# Mutating a nanobody against an actinomycete GDSL-type esterase/lipase

The nanobody covers a mixed surface on its target, a GDSL-type esterase/lipase family protein from Actinomycetes. Part is helical, with aromatic, aliphatic and acidic side chains close together, and part consists of loops rich in proline, valine and glycine.

Target sequence: RYGNSFDKTIRTKTYPAIVKSLRAVHKKAPHARVAILTYPWILPKKTGCFPSMPVAKGDVPYLRNEQATLNSAVVRAAKKTHSVAVNLNGVSNGHDACKKAGVRWIEPVIGGSNPVIVHPNPLGERRMAKQAEKVLHLH

Starting nanobody: EVQLVESGGGLVQAGGSLGLSCSASGLKFSTHAMGWYRQAPGKQREFVARIAGESYTNYADTVKGRFTISRDNAKNTVYLQMNSLKPEDTAVYYCSSEHLLLPPYWGQGTLVTVSS

All structures and binding outcomes here are computational predictions, not measurements. Residues are numbered sequentially along each chain, without an antibody scheme. Each round mutates the template, meaning the best design so far.

## Round 1: K28H + T31V + A52W

In CDR1, Lys28 lies against target Tyr62, and Thr31 against target Asp59, Tyr62 and Leu63. In CDR2, Ala52 meets target Pro54. The variant ranks higher and becomes the template.

His28 hydrogen-bonds to target Tyr62 and reaches Tyr2, Val31 keeps threonine's partners, and Trp52 extends to target Val109 and Val116. The new bond and wider nonpolar coverage plausibly outweigh a lost hydrogen bond from binder Ser30 to target Asp59, though no single mutation can be credited.

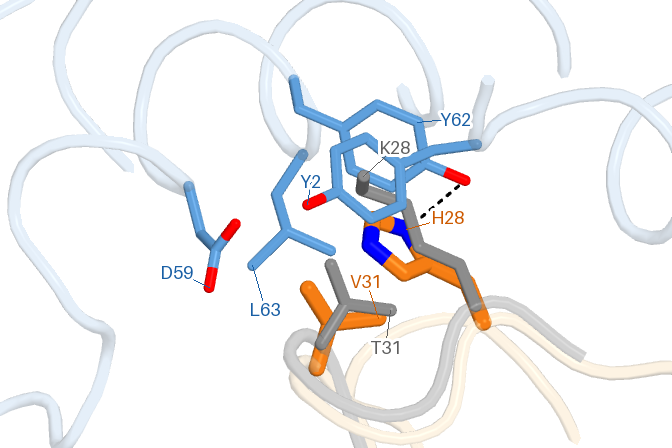
K28H and T31V beside target Tyr2, Asp59, Tyr62 and Leu63, with old side chains gray, new ones orange and target residues blue. Here and below, any dashes link polar atoms that lie close in one sampled model; a bond that most other predictions lack is treated as absent in the text.

## Round 2: L27H + E98N + L101K

Leu27 grazes target Ser5. In CDR3, Glu98 contacts target Pro115 and hydrogen-bonds to the Val116 backbone, while Leu101 sits among target Phe6, Glu66, Gln67 and Leu70. The combination is predicted to bind far worse.

No reliable pose emerges. Placing a charged lysine in a partly hydrophobic site is one possible cause.

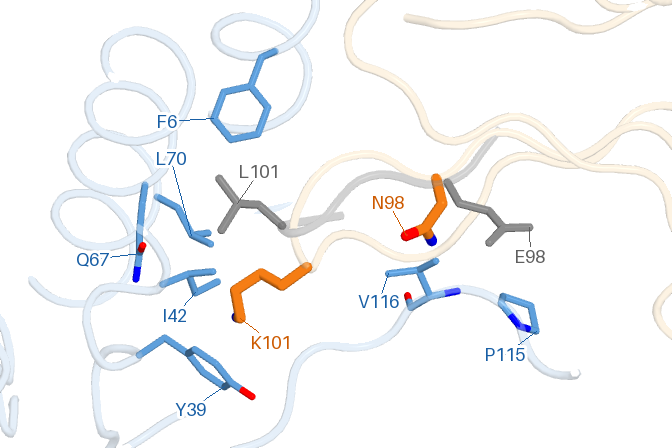
L101K and E98N overlaid on the template's pose, near target Phe6, Leu70, Pro115 and Val116.

## Round 3: L101F

Leu101 occupies the helical site around target Phe6 and Leu70. Phenylalanine is predicted to be neutral, so leucine stays.

The ring gains target Ile42 and Leu63 but gives up Leu70, apparently an even exchange of hydrophobic surface.

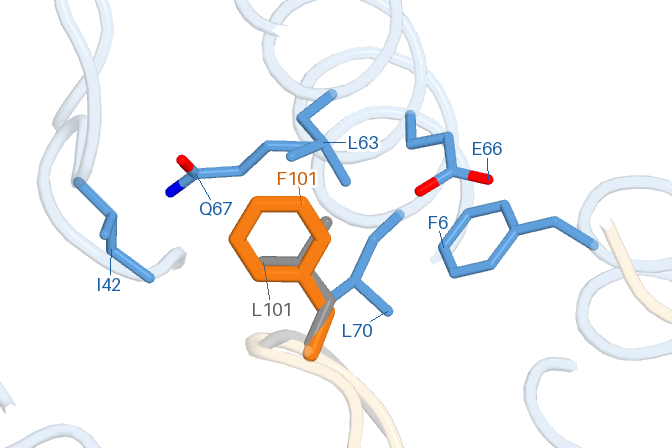
L101F among target Phe6, Ile42, Leu63 and Leu70.

## Round 4: S30D + H99N + L102M

Ser30 lies at the edge of target Asp59. His99 touches target Phe6 and Leu63 and hydrogen-bonds to Glu66, and binder Leu102 also meets that phenylalanine. The variant ranks far lower.

It cannot be placed with confidence. Asp30 may repel target Asp59, and Asn99 may be too short to replace histidine.

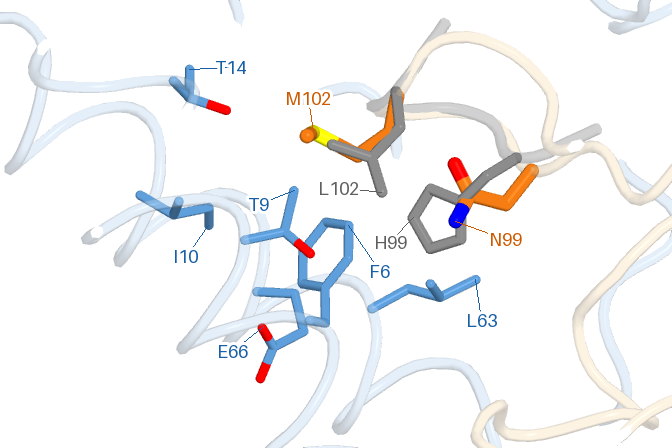
L102M and H99N near target Phe6, Thr9, Leu63 and Glu66.

## Round 5: L27D

Leu27 makes only glancing contact with target Ser5. Aspartate is predicted to boost binding and joins the template.

Asp27 rests against target Asn4 and hydrogen-bonds to the side chain and backbone of Ser5. Binder Ser30 also regains its bond to target Asp59. A small hydrogen-bond acceptor probably suits this polar start of a helix better than leucine does.

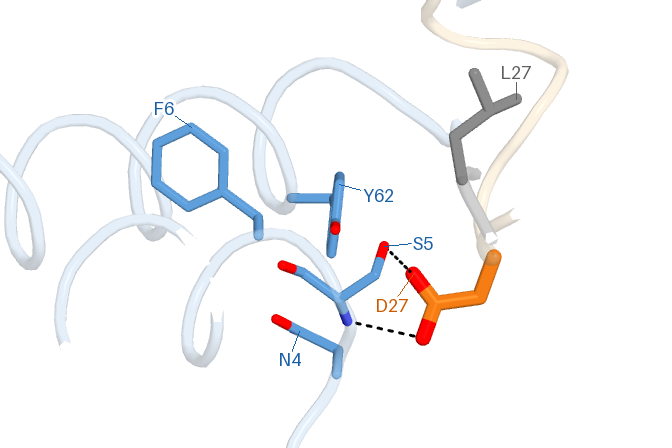
L27D beside target Asn4, Ser5 and Phe6.

## Round 6: H28R + V31I

His28 hydrogen-bonds to target Tyr62, and Val31 nestles against target Asp59, Tyr62 and Leu63. Together the mutations are expected to hurt.

Arg28 forms a salt bridge with target Asp59 but lacks the bond to Tyr62. Ile31 keeps valine's partners, while binder Ser30 loses its hydrogen bond. Either larger side chain could be disturbing the fit of CDR1.

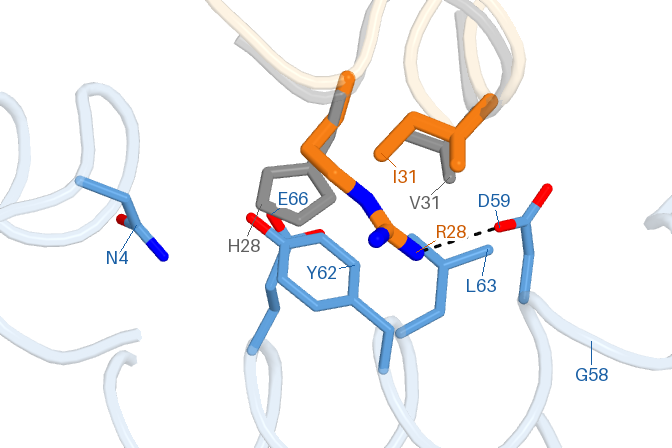
V31I and H28R near target Asp59, Tyr62 and Leu63.

## Round 7: N58Q

Asn58 in CDR2 brushes target Gly111. The ranking is essentially unchanged, and the template keeps asparagine.

Gln58 only skims target Gly111 and Gly112, which seem to offer a longer amide little to hold.

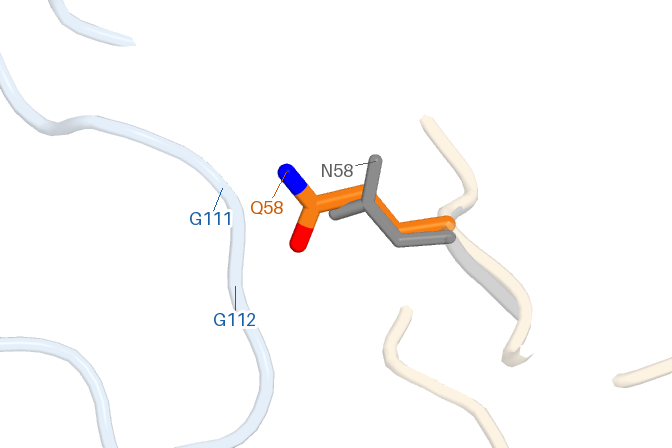
N58Q beside target Gly111 and Gly112.

## Round 8: H28I

His28 leans on target Tyr62 and hydrogen-bonds to it. Isoleucine is predicted to be strongly deleterious.

Ile28 finds no lasting partner, and binder Asp27 loses contact with target Asn4. The likely reason is that a branched hydrocarbon supplies neither histidine's flat ring nor its hydrogen bond.

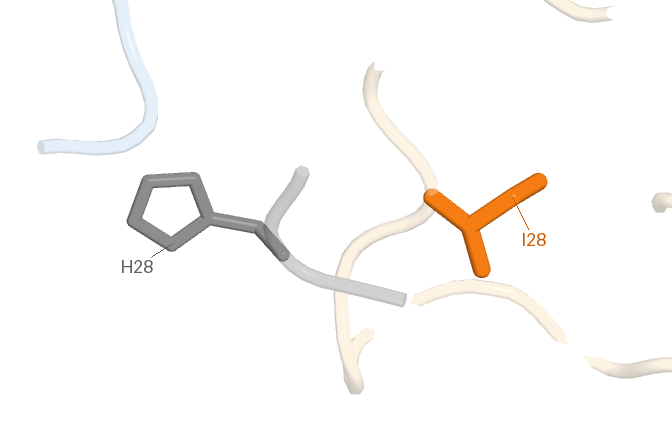
H28I, with the earlier binder superimposed on the new pose and no target residue near enough to draw.

## Round 9: L101F + L102P + P104T

Leu101 and Leu102 both touch target Phe6, and Pro104 rests on target Pro115. This set ranks far below the template.

The modelled pose is too uncertain to read. Since L101F alone is predicted to be neutral, suspicion falls on the other mutations: adding one proline and removing another could reshape CDR3.

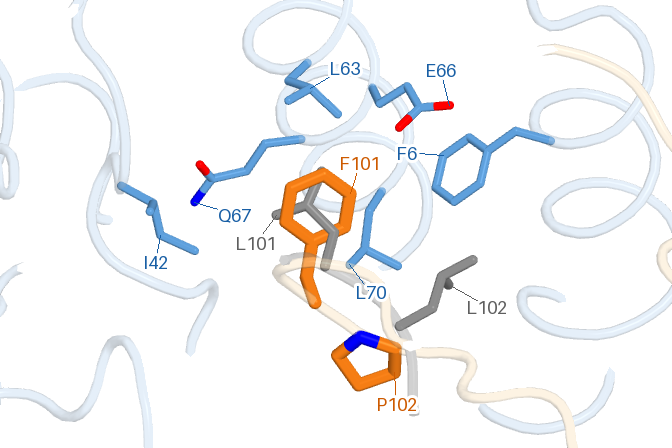
L101F and L102P with target Phe6, Ile42, Leu63 and Glu66.

## Round 10: L101Y

Leu101 contacts target Phe6, Glu66, Gln67 and Leu70. Tyrosine ranks about level with it, leaving the template unchanged.

Like phenylalanine, Tyr101 trades target Leu70 for Ile42 and Leu63, and it also hydrogen-bonds to the Leu63 backbone. That bond may only repay the cost of taking a hydroxyl out of water.

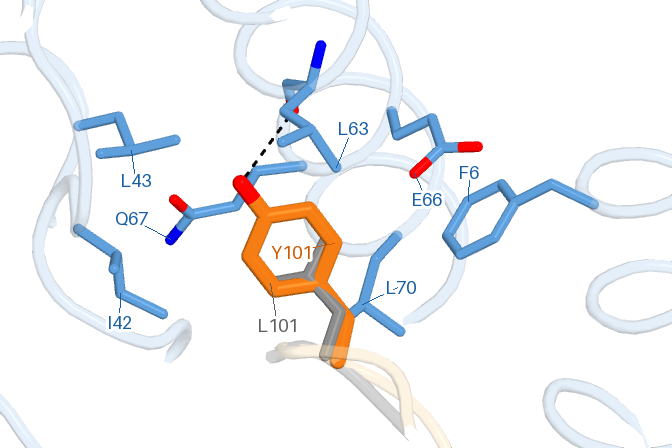
L101Y among target Phe6, Ile42, Leu63 and Gln67.

## Round 11: V31I

Val31 sits against target Asp59, Tyr62 and Leu63. Isoleucine is predicted to diminish binding.

Ile31 loses target Leu63, and binder Ser30 again lets go of target Asp59, suggesting that there is little room for an extra carbon. This mutation could account for round 6, so the effect of Arg28 remains unresolved.

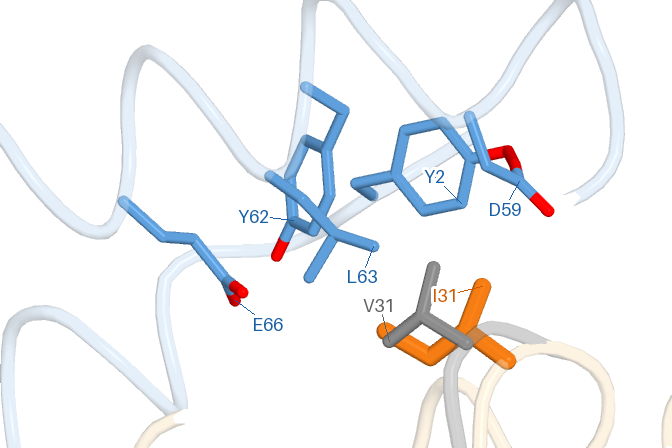
V31I beside target Asp59, Tyr62 and Leu63.

## Round 12: H28I + E98Q

His28 hydrogen-bonds to target Tyr62, and Glu98 to the backbone of target Val116. The pair is predicted to bind much worse.

Both bonds disappear, although Gln98 touches target Pro115 and Ile117. Binder Asp27 and Ser30 lose hydrogen bonds too. H28I alone already causes a large drop, which obscures any cost of E98Q.

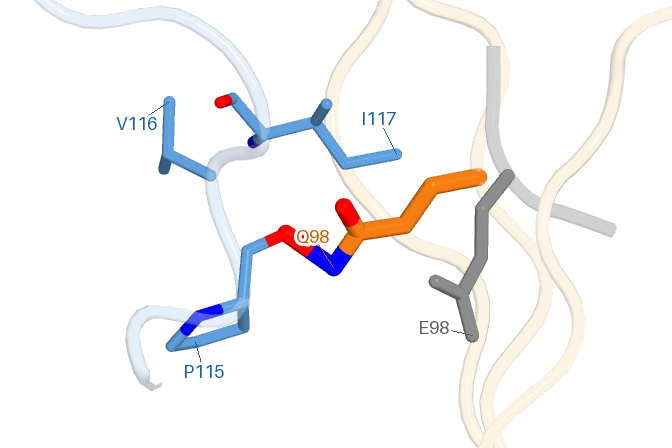
E98Q near target Pro115, Val116 and Ile117.

## Round 13: R50P + Y56L + L100I

Arg50 hydrogen-bonds to the target backbone at Gly112 and Asn114. Tyr56 covers target Phe50, Pro51 and Pro54, and Leu100 meets target Val118. The variant ranks lower.

Leu56 keeps tyrosine's partners, but Pro50 has no stable contact and Ile100 only faint ones. Binder Tyr37, Trp52 and Glu98 also lose interactions with target Pro115 or Val116. Removing arginine may loosen the hold on this whole loop, though that mutation is not tested alone.

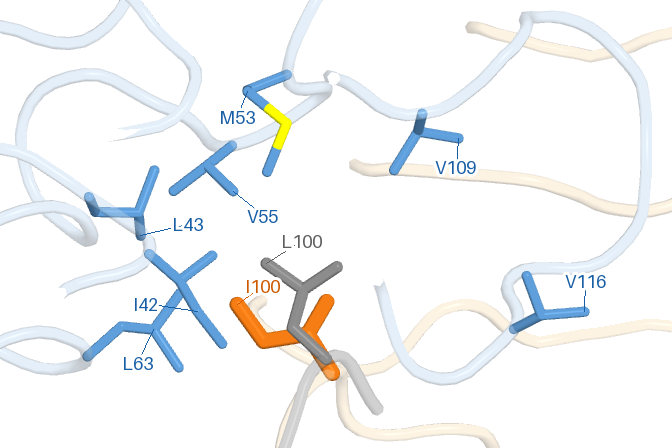
L100I near target Ile42, Leu43, Met53 and Leu63.

## Round 14: G53A + L101Y

Gly53 in CDR2 has no persistent partner, while Leu101 fills the site beside target Phe6 and Leu70. The pair is predicted to be beneficial, and both mutations enter the template.

Ala53 touches target Val55 and Ala56 and makes a backbone-to-backbone hydrogen bond with target Pro54. Tyr101 repeats its round 10 contacts. Because L101Y alone ranks level, the gain probably comes from alanine settling against the loop, by itself or in concert with tyrosine.

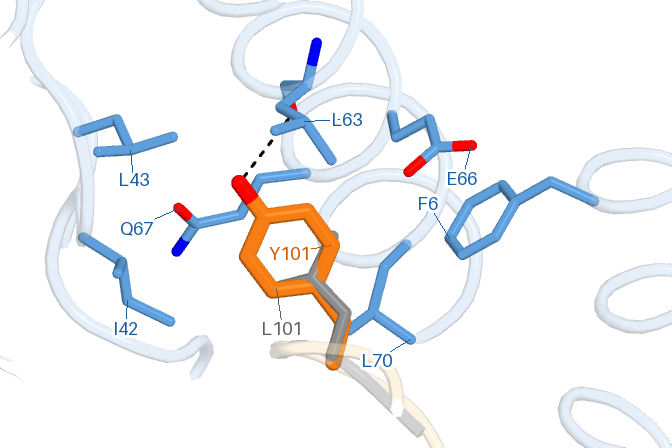
L101Y surrounded by target Phe6, Ile42, Leu63, Glu66 and Gln67.

## Round 15: V31M + E54F

Val31 contacts target Asp59, Tyr62 and Leu63, and binder Glu54 lies against target Phe50. Predicted binding is far worse.

Met31 loses target Tyr62, while Phe54 adds target Ala56. Nearby, binder Asp27, Ser30 and Ala53 each lose an interaction. The extra bulk may displace CDR1 and CDR2, consistent with the result for V31I.

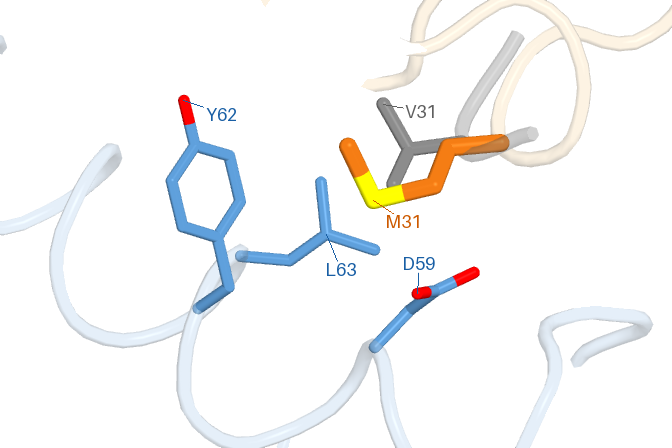
V31M beside target Asp59, Tyr62 and Leu63.

## Round 16: Y101Q

Tyr101 touches target Phe6, Ile42, Leu63, Glu66 and Gln67. Glutamine is expected to hurt badly.

Gln101 retains the hydrogen bond to the target Leu63 backbone but otherwise meets only Gln67. As leucine, phenylalanine and tyrosine rank alike, hydrophobic bulk appears to matter more here than that bond.

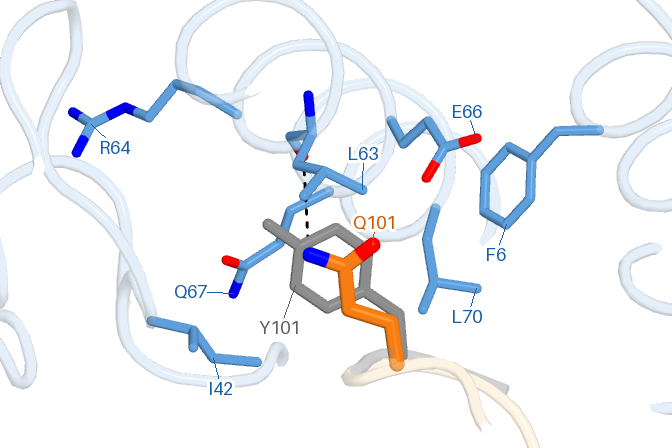
Y101Q among target Phe6, Ile42, Leu63 and Gln67.

## Round 17: H28L + S30N + A53Y

His28 and Ser30 hydrogen-bond to target Tyr62 and Asp59 respectively, and Ala53 fits against target Pro54, Val55 and Ala56. The variant ranks much lower.

Leu28 disengages, Asn30 shifts to target Phe6, and Tyr53 keeps only target Ala56. Binder Val31 also loses target Asp59 and Tyr62. Leu28 may share the shortcomings of Ile28, and Tyr53 may be too large for a close backbone approach, but the effects cannot be separated.

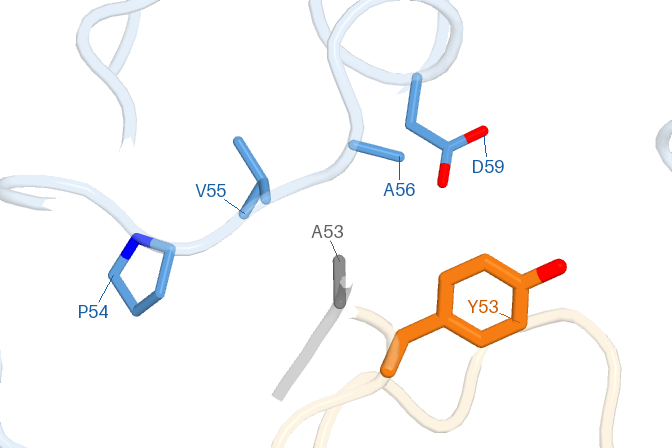
A53Y near target Pro54, Val55, Ala56 and Asp59.

## The resulting design: L27D + K28H + T31V + A52W + G53A + L101Y

The round 14 template is the best overall. It ranks far higher than the starting nanobody, and its interface is predicted with moderate confidence.

Final sequence: EVQLVESGGGLVQAGGSLGLSCSASGDHFSVHAMGWYRQAPGKQREFVARIWAESYTNYADTVKGRFTISRDNAKNTVYLQMNSLKPEDTAVYYCSSEHLYLPPYWGQGTLVTVSS

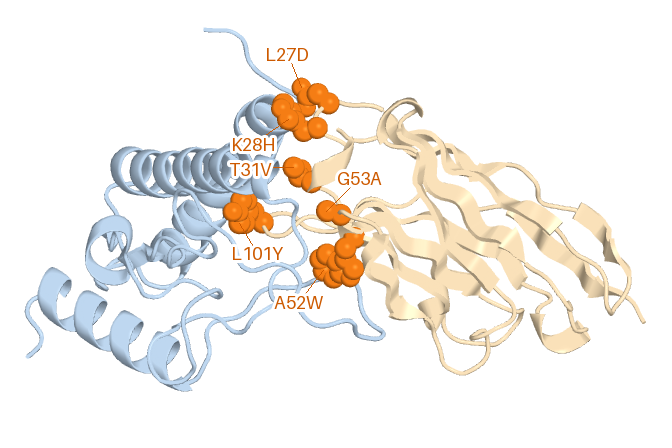
The whole complex, with the target pale blue, the binder pale orange and the side chains that differ from the start as orange spheres.

## What this target wants from a binder

In CDR1, the predictions favor a close, partly polar fit to the helices: aspartate at 27 for target Asn4 and Ser5, histidine at 28 for target Tyr62, and a compact valine at 31. Serine at 30 can then hydrogen-bond to target Asp59.

In CDR2, they favor tryptophan at 52 across target Pro54, Val109 and Val116, and a small alanine at 53, although each arrives alongside other mutations. Arginine at 50 appears worth keeping for its bonds to the target's loop backbone.

In CDR3, they favor leucine, phenylalanine or tyrosine at 101, beside target Phe6. Binder Glu98, His99, Leu100, Leu102 and Pro104 also line the interface, but are mutated only in groups, so their individual needs are less certain.

The predictions argue against aliphatic residues at 28, side chains larger than valine at 31, and glutamine at 101. More tentatively, they disfavor lysine at 101, bulk at 53 and new prolines at 50 or 102.